# Side-chain swaps in a minibinder against 4-oxalocrotonate tautomerase

The target was bacterial 4-oxalocrotonate tautomerase: MPSSLIEVRREYTPEQEVALIDAVHASLVAAFKIPEDDRFIRLASYAPHRMVNGLQPGAADSYTRVTIDCFAGRSIEAKRNLYRELADRLAVLGIERDQLSILLRESEPENWGSGGVPASDVDLGFEIRV

The starting binder was: GPSEAEVREVTRDAKAALAEARRTGKASALTRFLDNHAGEPELLERVFEHLTDQQLAPTRRVLEAMGWREALRALLRVQARKRAQ

The two are predicted to dock like this:
Amino acid sequence: MPSSLIEVRREYTPEQEVALIDAVHASLVAAFKIPEDDRFIRLASYAPHRMVNGLQPGAADSYTRVTIDCFAGRSIEAKRNLYRELADRLAVLGIERDQLSILLRESEPENWGSGGVPASDVDLGFEIRV
Amino acid sequence: GPSEAEVREVTRDAKAALAEARRTGKASALTRFLDNHAGEPELLERVFEHLTDQQLAPTRRVLEAMGWREALRALLRVQARKRAQ
């Protein structure tokens, strides 16, 4: 159930923004084996002065941050695959590998609220507690 | 399709997550297990074939709550086959 935020400082058309979203989704499907309909992705566009990459004055317009929240438990190999998939697919869209910053944030289901309850609070139907 | 070795390994993981859920009454381990395989309905279907009805019931509840439709369909196919036998 990953949740992703794409942050950009280049002005993209709506069609290009959809392509960025599709690339992040395809990367998650390929690397994390999520269902095709497990799609929770937002895109935020900044004026260039509001998004700075920290290492160079006048950061490249292509500088991009992808932050992904997910449940804990995926292997380092799956994470390596995710980073490679993102870099490869976003490069096709004009985001150089050295301009892509990825942060993966893992958490337990109890920290994920849906419908006003933690994801850990599913009624499992255990009737034999007596 | 998934290998017999992979099915055996993932079945062990499923049973461990279910044992944790029964011990604690919490869905966390089961939810993480299912999230990790939700995009692999063919693998899950074979794994579910190795589970008892008492194991399938809580698994179904998590799949319904989380909205993993293809994994849920795989579980429902297994339940239907078991009832037909």

All structures and binding effects here were predicted by a model, and experiments might show otherwise.

1. The first trial applied Ala21Ser + Gln54Glu + Pro58Ala to the binder. Ala21, in helix 1, had touched target Phe126. In helix 4, Pro58 had rested on target Leu124 and Phe126, while Gln54 had no steady partner. The swaps were expected to enhance affinity, and this design became the baseline. Glu54 now reached Phe126, Ala58 kept both of proline's contacts, and Ser21 only grazed the target. A better fit around Phe126 may have helped, though no single swap could be credited.

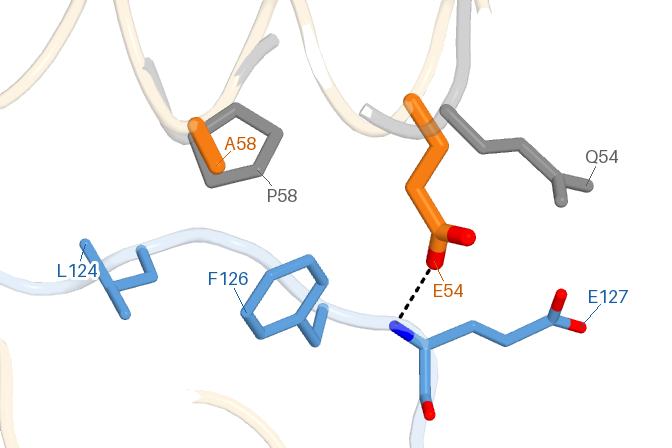
Pro58Ala and Gln54Glu near target Leu124, Phe126 and Glu127, with old side chains gray, new ones orange and target residues blue. Here and below, any dashes link polar atoms that lie close in one sampled model; the discussion ignores those that don't recur across predictions.

2. Lys26Asn + Arg32Met + Ala38Arg altered helix 2 and its flanking loops. Lys26 had skimmed the target, Ala38 had touched target Pro35, and Arg32 had met target Ala72 and Pro109 while forming a salt bridge with Glu108. The predicted effect was negative. Met32 replaced that bridge with simple packing, Arg38 paired with target Asp38, and Asn26 remained peripheral. Binder Asp35 lost its hydrogen bond to the backbone of target Met1, so disturbed polar contacts may have outweighed the new pair.

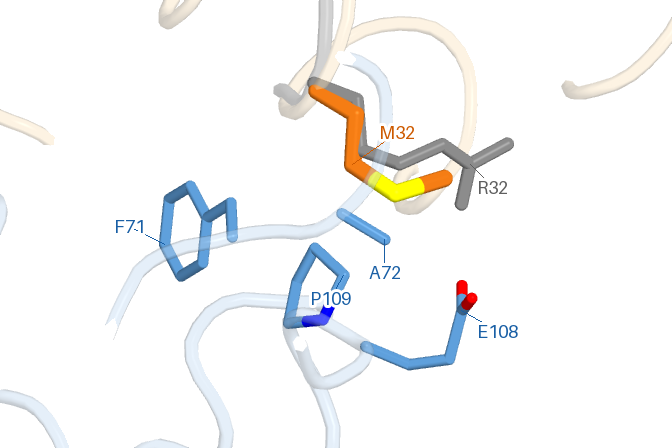
Arg32Met beside target Phe71, Ala72, Glu108 and Pro109.

3. Glu54Gln + Ala58Ile changed two helix 4 residues lying against target Phe126, with Ala58 also touching Leu124. The pair was predicted to destabilize the complex. Gln54 made no lasting contact, while Ile58 reached the same residues as alanine. Either the lost glutamate contact or the bulk of a branched side chain could have been responsible.

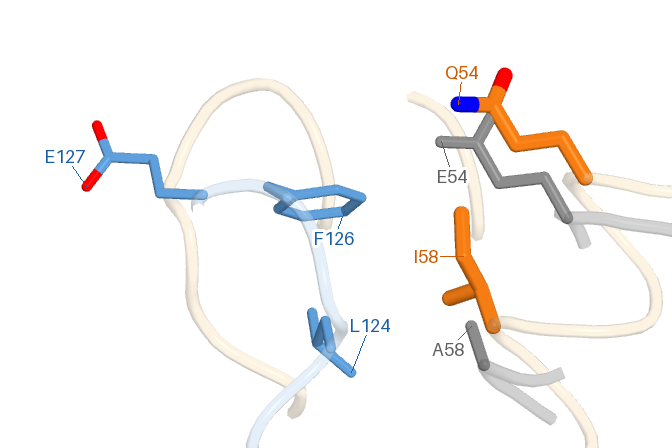
Ala58Ile and Glu54Gln with target Leu124, Phe126 and Glu127.

4. Next came Glu40Lys + Arg61His + Val62Ala. Loop residue Glu40 had touched target Lys33. In helix 4, Val62 had met target Val122, and Arg61 had lain along target Leu124 and Gly125, holding Asp123 by a salt bridge and a hydrogen bond to its backbone. By the model, this variant was less likely to bind. His61 retained only Leu124, Ala62 scarcely reached the target, and Lys40 placed a positive charge beside Lys33. Each change was a plausible cost.

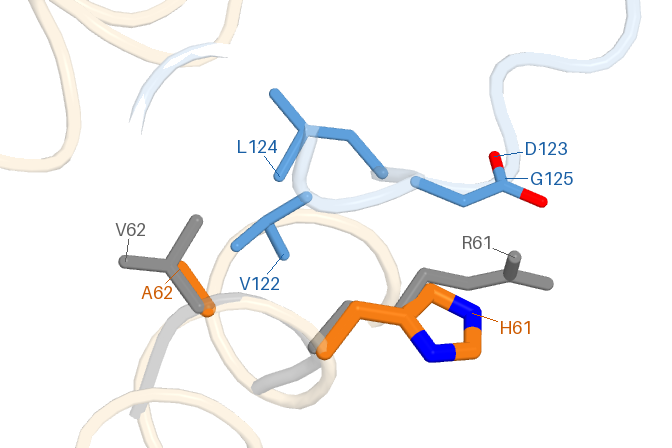
Arg61His and Val62Ala along target Val122, Asp123, Leu124 and Gly125.

5. Arg22Lys replaced a helix 1 arginine that leaned on target Phe126. The swap was predicted to be neutral and was not kept. Lysine preserved the contact, probably because either long, positive side chain could lie against the aromatic ring.

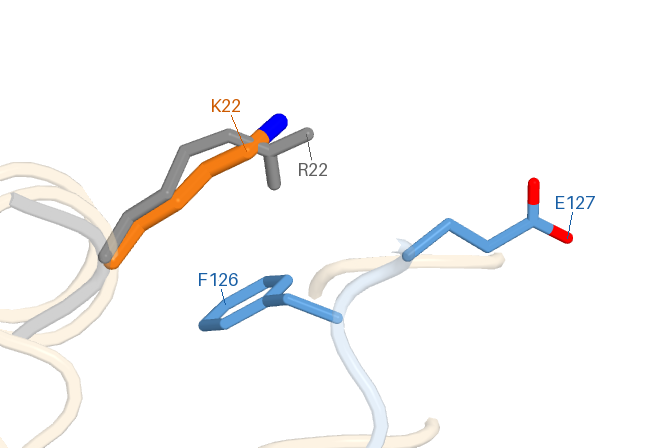
Arg22Lys near target Phe126 and Glu127.

6. Ala57Glu added a charge at a helix 4 position with no steady target contact. Affinity was expected to stay about the same, and the baseline stood. Glu57 found no partner either, which likely explained the indifference, although binder Arg61 slipped away from target Gly125.

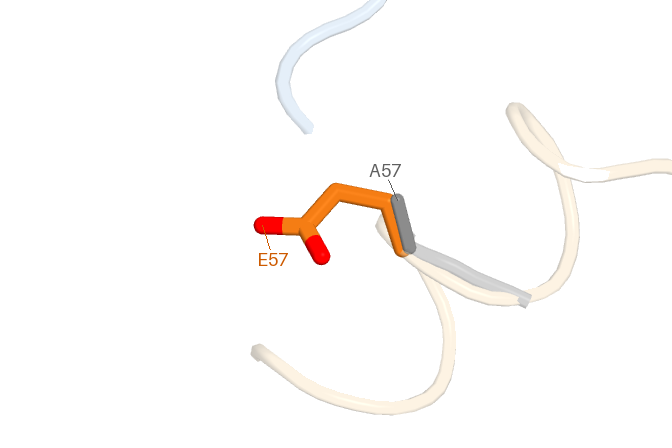
Ala57Glu, with no target residue close enough to be drawn.

7. Glu40Pro changed the loop residue resting against target Lys33. It was predicted to be strongly deleterious. Proline hardly touched Lys33, and new packing between binder Asn36 and target Arg74 did not compensate. Proline restricts the backbone and lacks an amide hydrogen, so it may have strained the loop where binder Gly39 made a backbone hydrogen bond with Lys33.

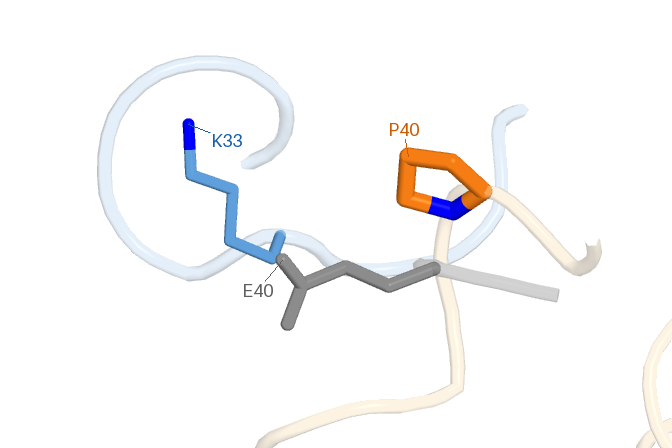
Glu40Pro beside target Lys33.

8. Ala38Gln lengthened the small loop residue that sat on target Pro35. This swap was expected to reduce affinity. Gln38 kept that contact and added a hydrogen bond to target Asp38, but binder Met66 lost touch with target Met1. As with arginine in trial 2, reaching Asp38 coincided with a loss at Met1, suggesting that a long side chain here unsettled its surroundings.

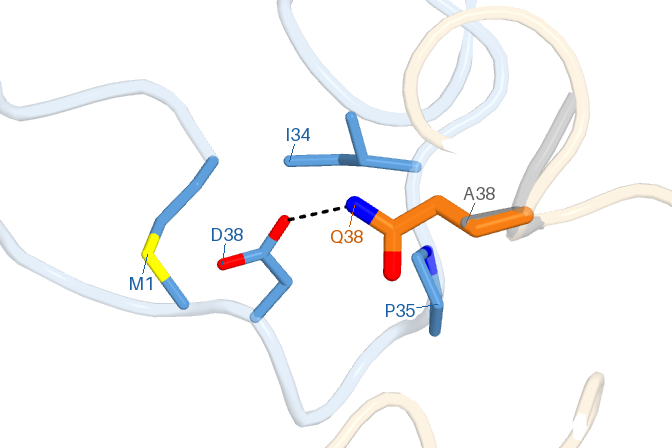
Ala38Gln among target Met1, Ile34, Pro35 and Asp38.

9. Arg32Ile replaced the helix 2 arginine that paired with target Glu108 and touched Ala72 and Pro109. The predicted effect was negligible, and arginine stayed in the baseline. Ile32 contacted only Pro109. The salt bridge therefore seemed dispensable, perhaps because its attraction was largely offset by the cost of drawing charged groups out of water.

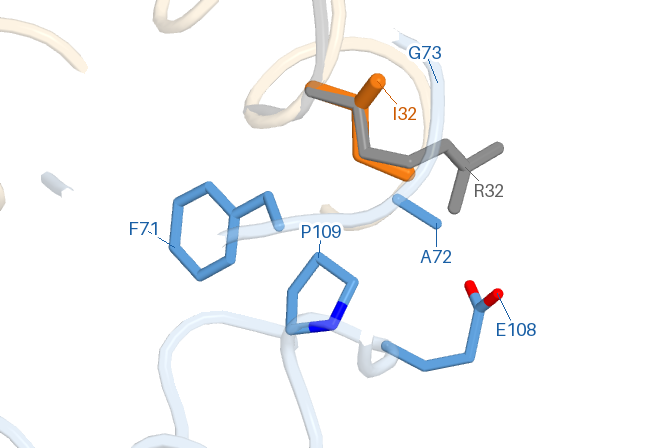
Arg32Ile with target Phe71, Ala72, Gly73, Glu108 and Pro109.

10. Asn36Gln extended by one carbon a helix 2 side chain that had hydrogen-bonded to target Arg74. The swap was predicted to stabilize the complex and entered the baseline. Gln36 lay against Arg74 and formed a hydrogen bond with the backbone of target Gly73. The extra reach apparently let one residue provide both packing and a polar contact.

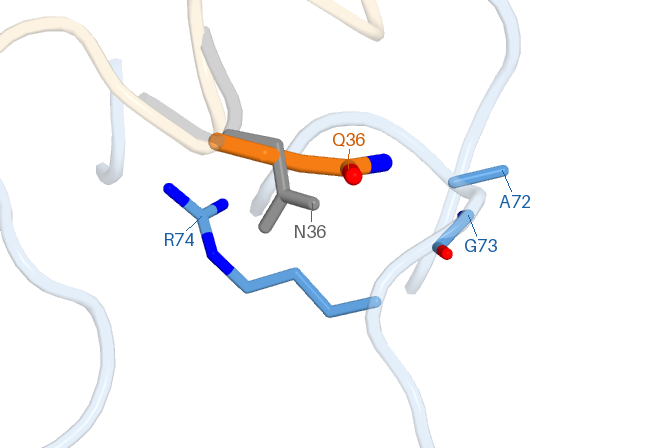
Asn36Gln beside target Ala72, Gly73 and Arg74.

11. Gly39Val put a side chain on the loop residue whose backbone was hydrogen-bonded to that of target Lys33. The design was far less likely to bind, by the model. It could not be placed reliably on the target, so no new contacts could be assigned. Glycine allows backbone angles that branched valine resists, and the loop may have needed that freedom or simply lacked room.

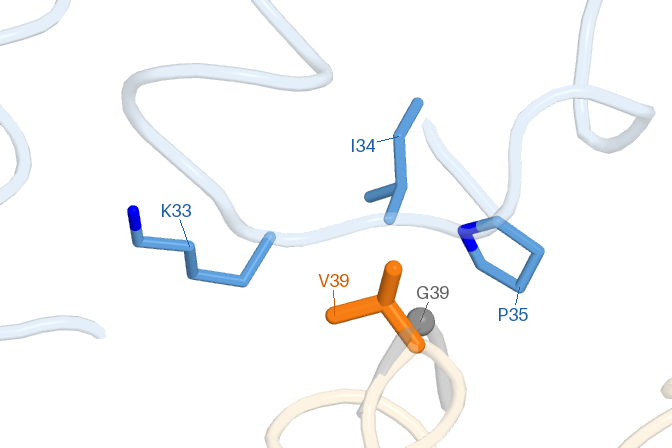
Gly39Val near target Lys33, Ile34 and Pro35.

12. Arg22Trp + Arg61Phe + Met66Trp introduced three aromatic residues. Arg22 had touched target Phe126, Arg61 had held target Asp123 and Leu124, and Met66, in helix 4, had met target Met1 and Phe71. The set was expected to reduce affinity sharply. All three kept their neighbors, and Trp66 added target Ala119, but Phe61 could form neither the salt bridge nor the hydrogen bond with Asp123. That loss was a likely cause, though crowding by the tryptophans could not be excluded.

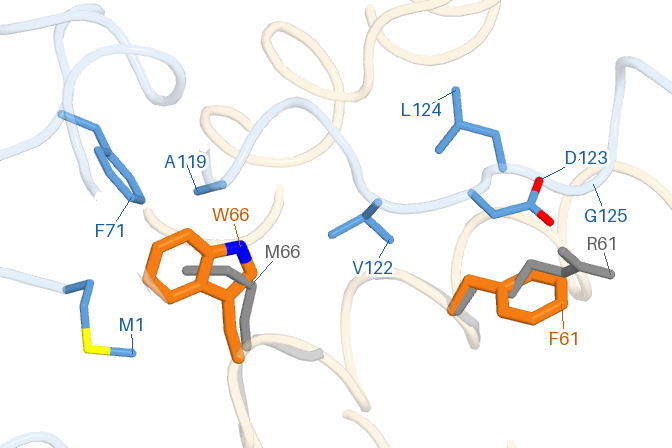
Arg61Phe and Met66Trp with target Met1, Phe71, Ala119 and Val122 through Gly125.

13. Thr31Val exchanged a hydroxyl for a methyl group where helix 2 pressed against target Phe71 and Pro109. The predicted effect was positive, and the swap was carried forward. Valine touched the same residues, so the gain probably came from matching a nonpolar patch with a nonpolar side chain of similar shape. Elsewhere, binder Asp35 no longer sat close to the like charge of target Asp38, and binder Val62 lost contact with target Val122.

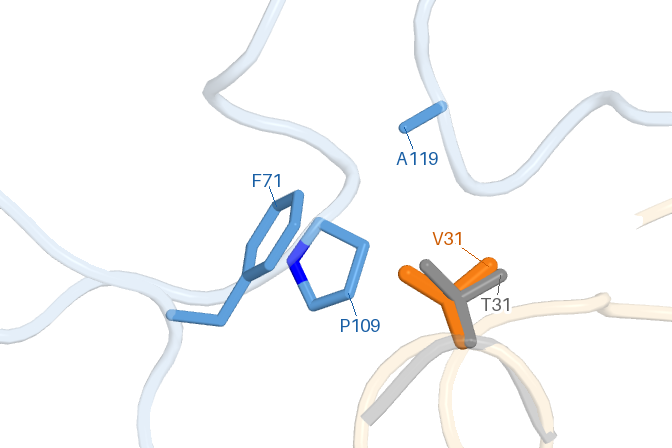
Thr31Val beside target Phe71, Pro109 and Ala119.

14. Ser21Ala restored the starting residue at a helix 1 site that only brushed target Leu124 and Phe126. The reversal was predicted to be neutral, so serine remained. Alanine made equally faint contact. This suggested that the gain in trial 1 had come from position 54, position 58 or both.

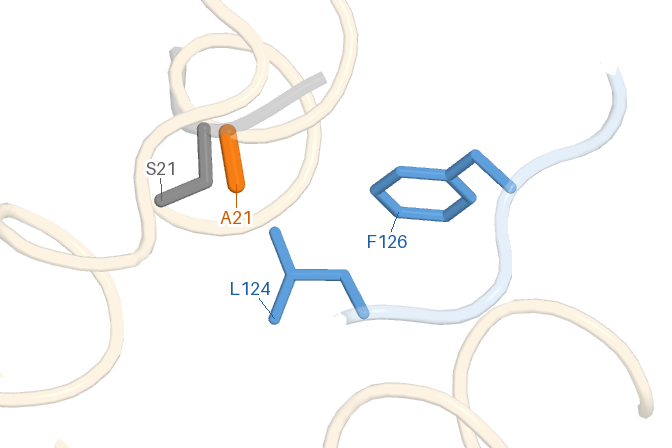
Ser21Ala near target Leu124 and Phe126.

15. Val31Leu + Arg32Lys changed adjacent helix 2 residues that both touched target Pro109. Val31 had also met target Phe71, and Arg32 target Ala72 and Glu108. Together they were predicted to be beneficial and joined the baseline. Leu31 traded Phe71 for target Ala119, while Lys32 gave up Ala72 but kept the Glu108 salt bridge, and both stayed on Pro109. Leucine may have filled the nonpolar patch better, but neither swap was tested alone.

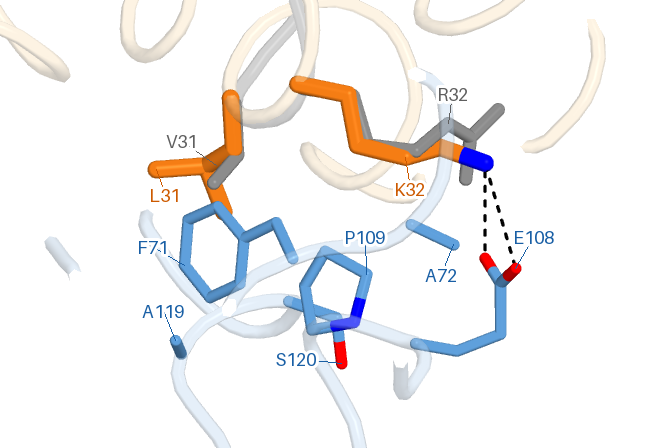
Arg32Lys and Val31Leu among target Phe71, Ala72, Glu108, Pro109, Ala119 and Ser120.

16. Lys32Leu + Arg61Tyr replaced the residues that formed salt bridges with target Glu108 and Asp123, respectively. The pair was predicted to destabilize the complex severely. Leu32 rested on target Phe71 and Pro109, and Tyr61 on target Leu124 and Gly125, but both bridges and the hydrogen bond to the Asp123 backbone were gone. Since isoleucine had been tolerated at position 32, losing Arg61 was the more likely cause.

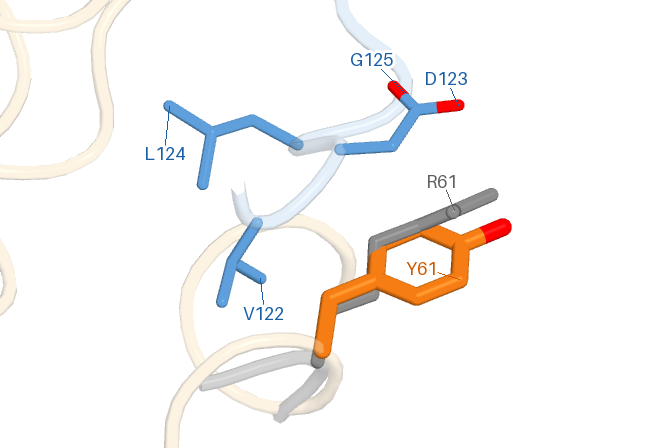
Arg61Tyr along target Val122, Asp123, Leu124 and Gly125.

The best design, from trial 15, carried Ala21Ser + Thr31Leu + Arg32Lys + Asn36Gln + Gln54Glu + Pro58Ala. By the model, it was far more likely to bind than the starting design, and its interface was predicted with confidence.

Its sequence was: GPSEAEVREVTRDAKAALAESRRTGKASALLKFLDQHAGEPELLERVFEHLTDEQLAATRRVLEAMGWREALRALLRVQARKRAQ

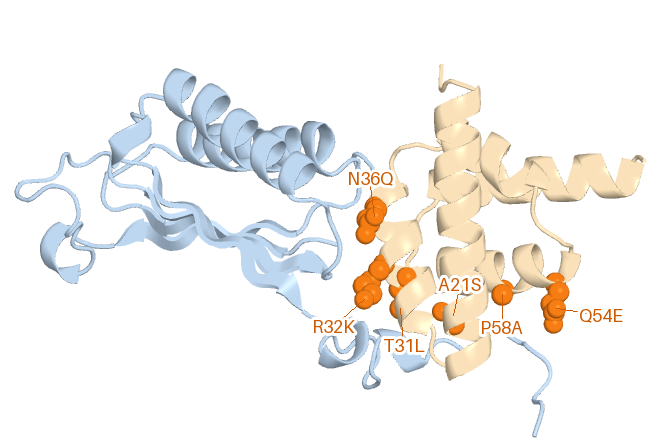
The whole final complex, with the target pale blue, the binder pale orange and side chains that differ from the start shown as orange spheres.

The predictions favored an interface carried by binder helices 2 and 4 and the loop after helix 2. In helix 2, they preferred a nonpolar residue at position 31 against target Pro109, and glutamine at 36 to reach target Gly73 and Arg74. Position 32 was more permissive, while binder Asp35, never varied, bonded to target Met1 and Arg74. In helix 4, they favored arginine at 61 facing target Asp123, although every replacement came with other swaps. Glutamate at 54 and alanine at 58 were favored as a pair around target Phe126.

The predictions argued against ring side chains in place of binder Arg61 and against disturbing the loop beside target Lys33 and Pro35. That binder loop fared best with a small alanine at 38, glycine at 39 and no proline at 40. Overall, the model favored modest adjustments of length and polarity, and an added hydrogen bond or salt bridge did not by itself ensure higher predicted affinity.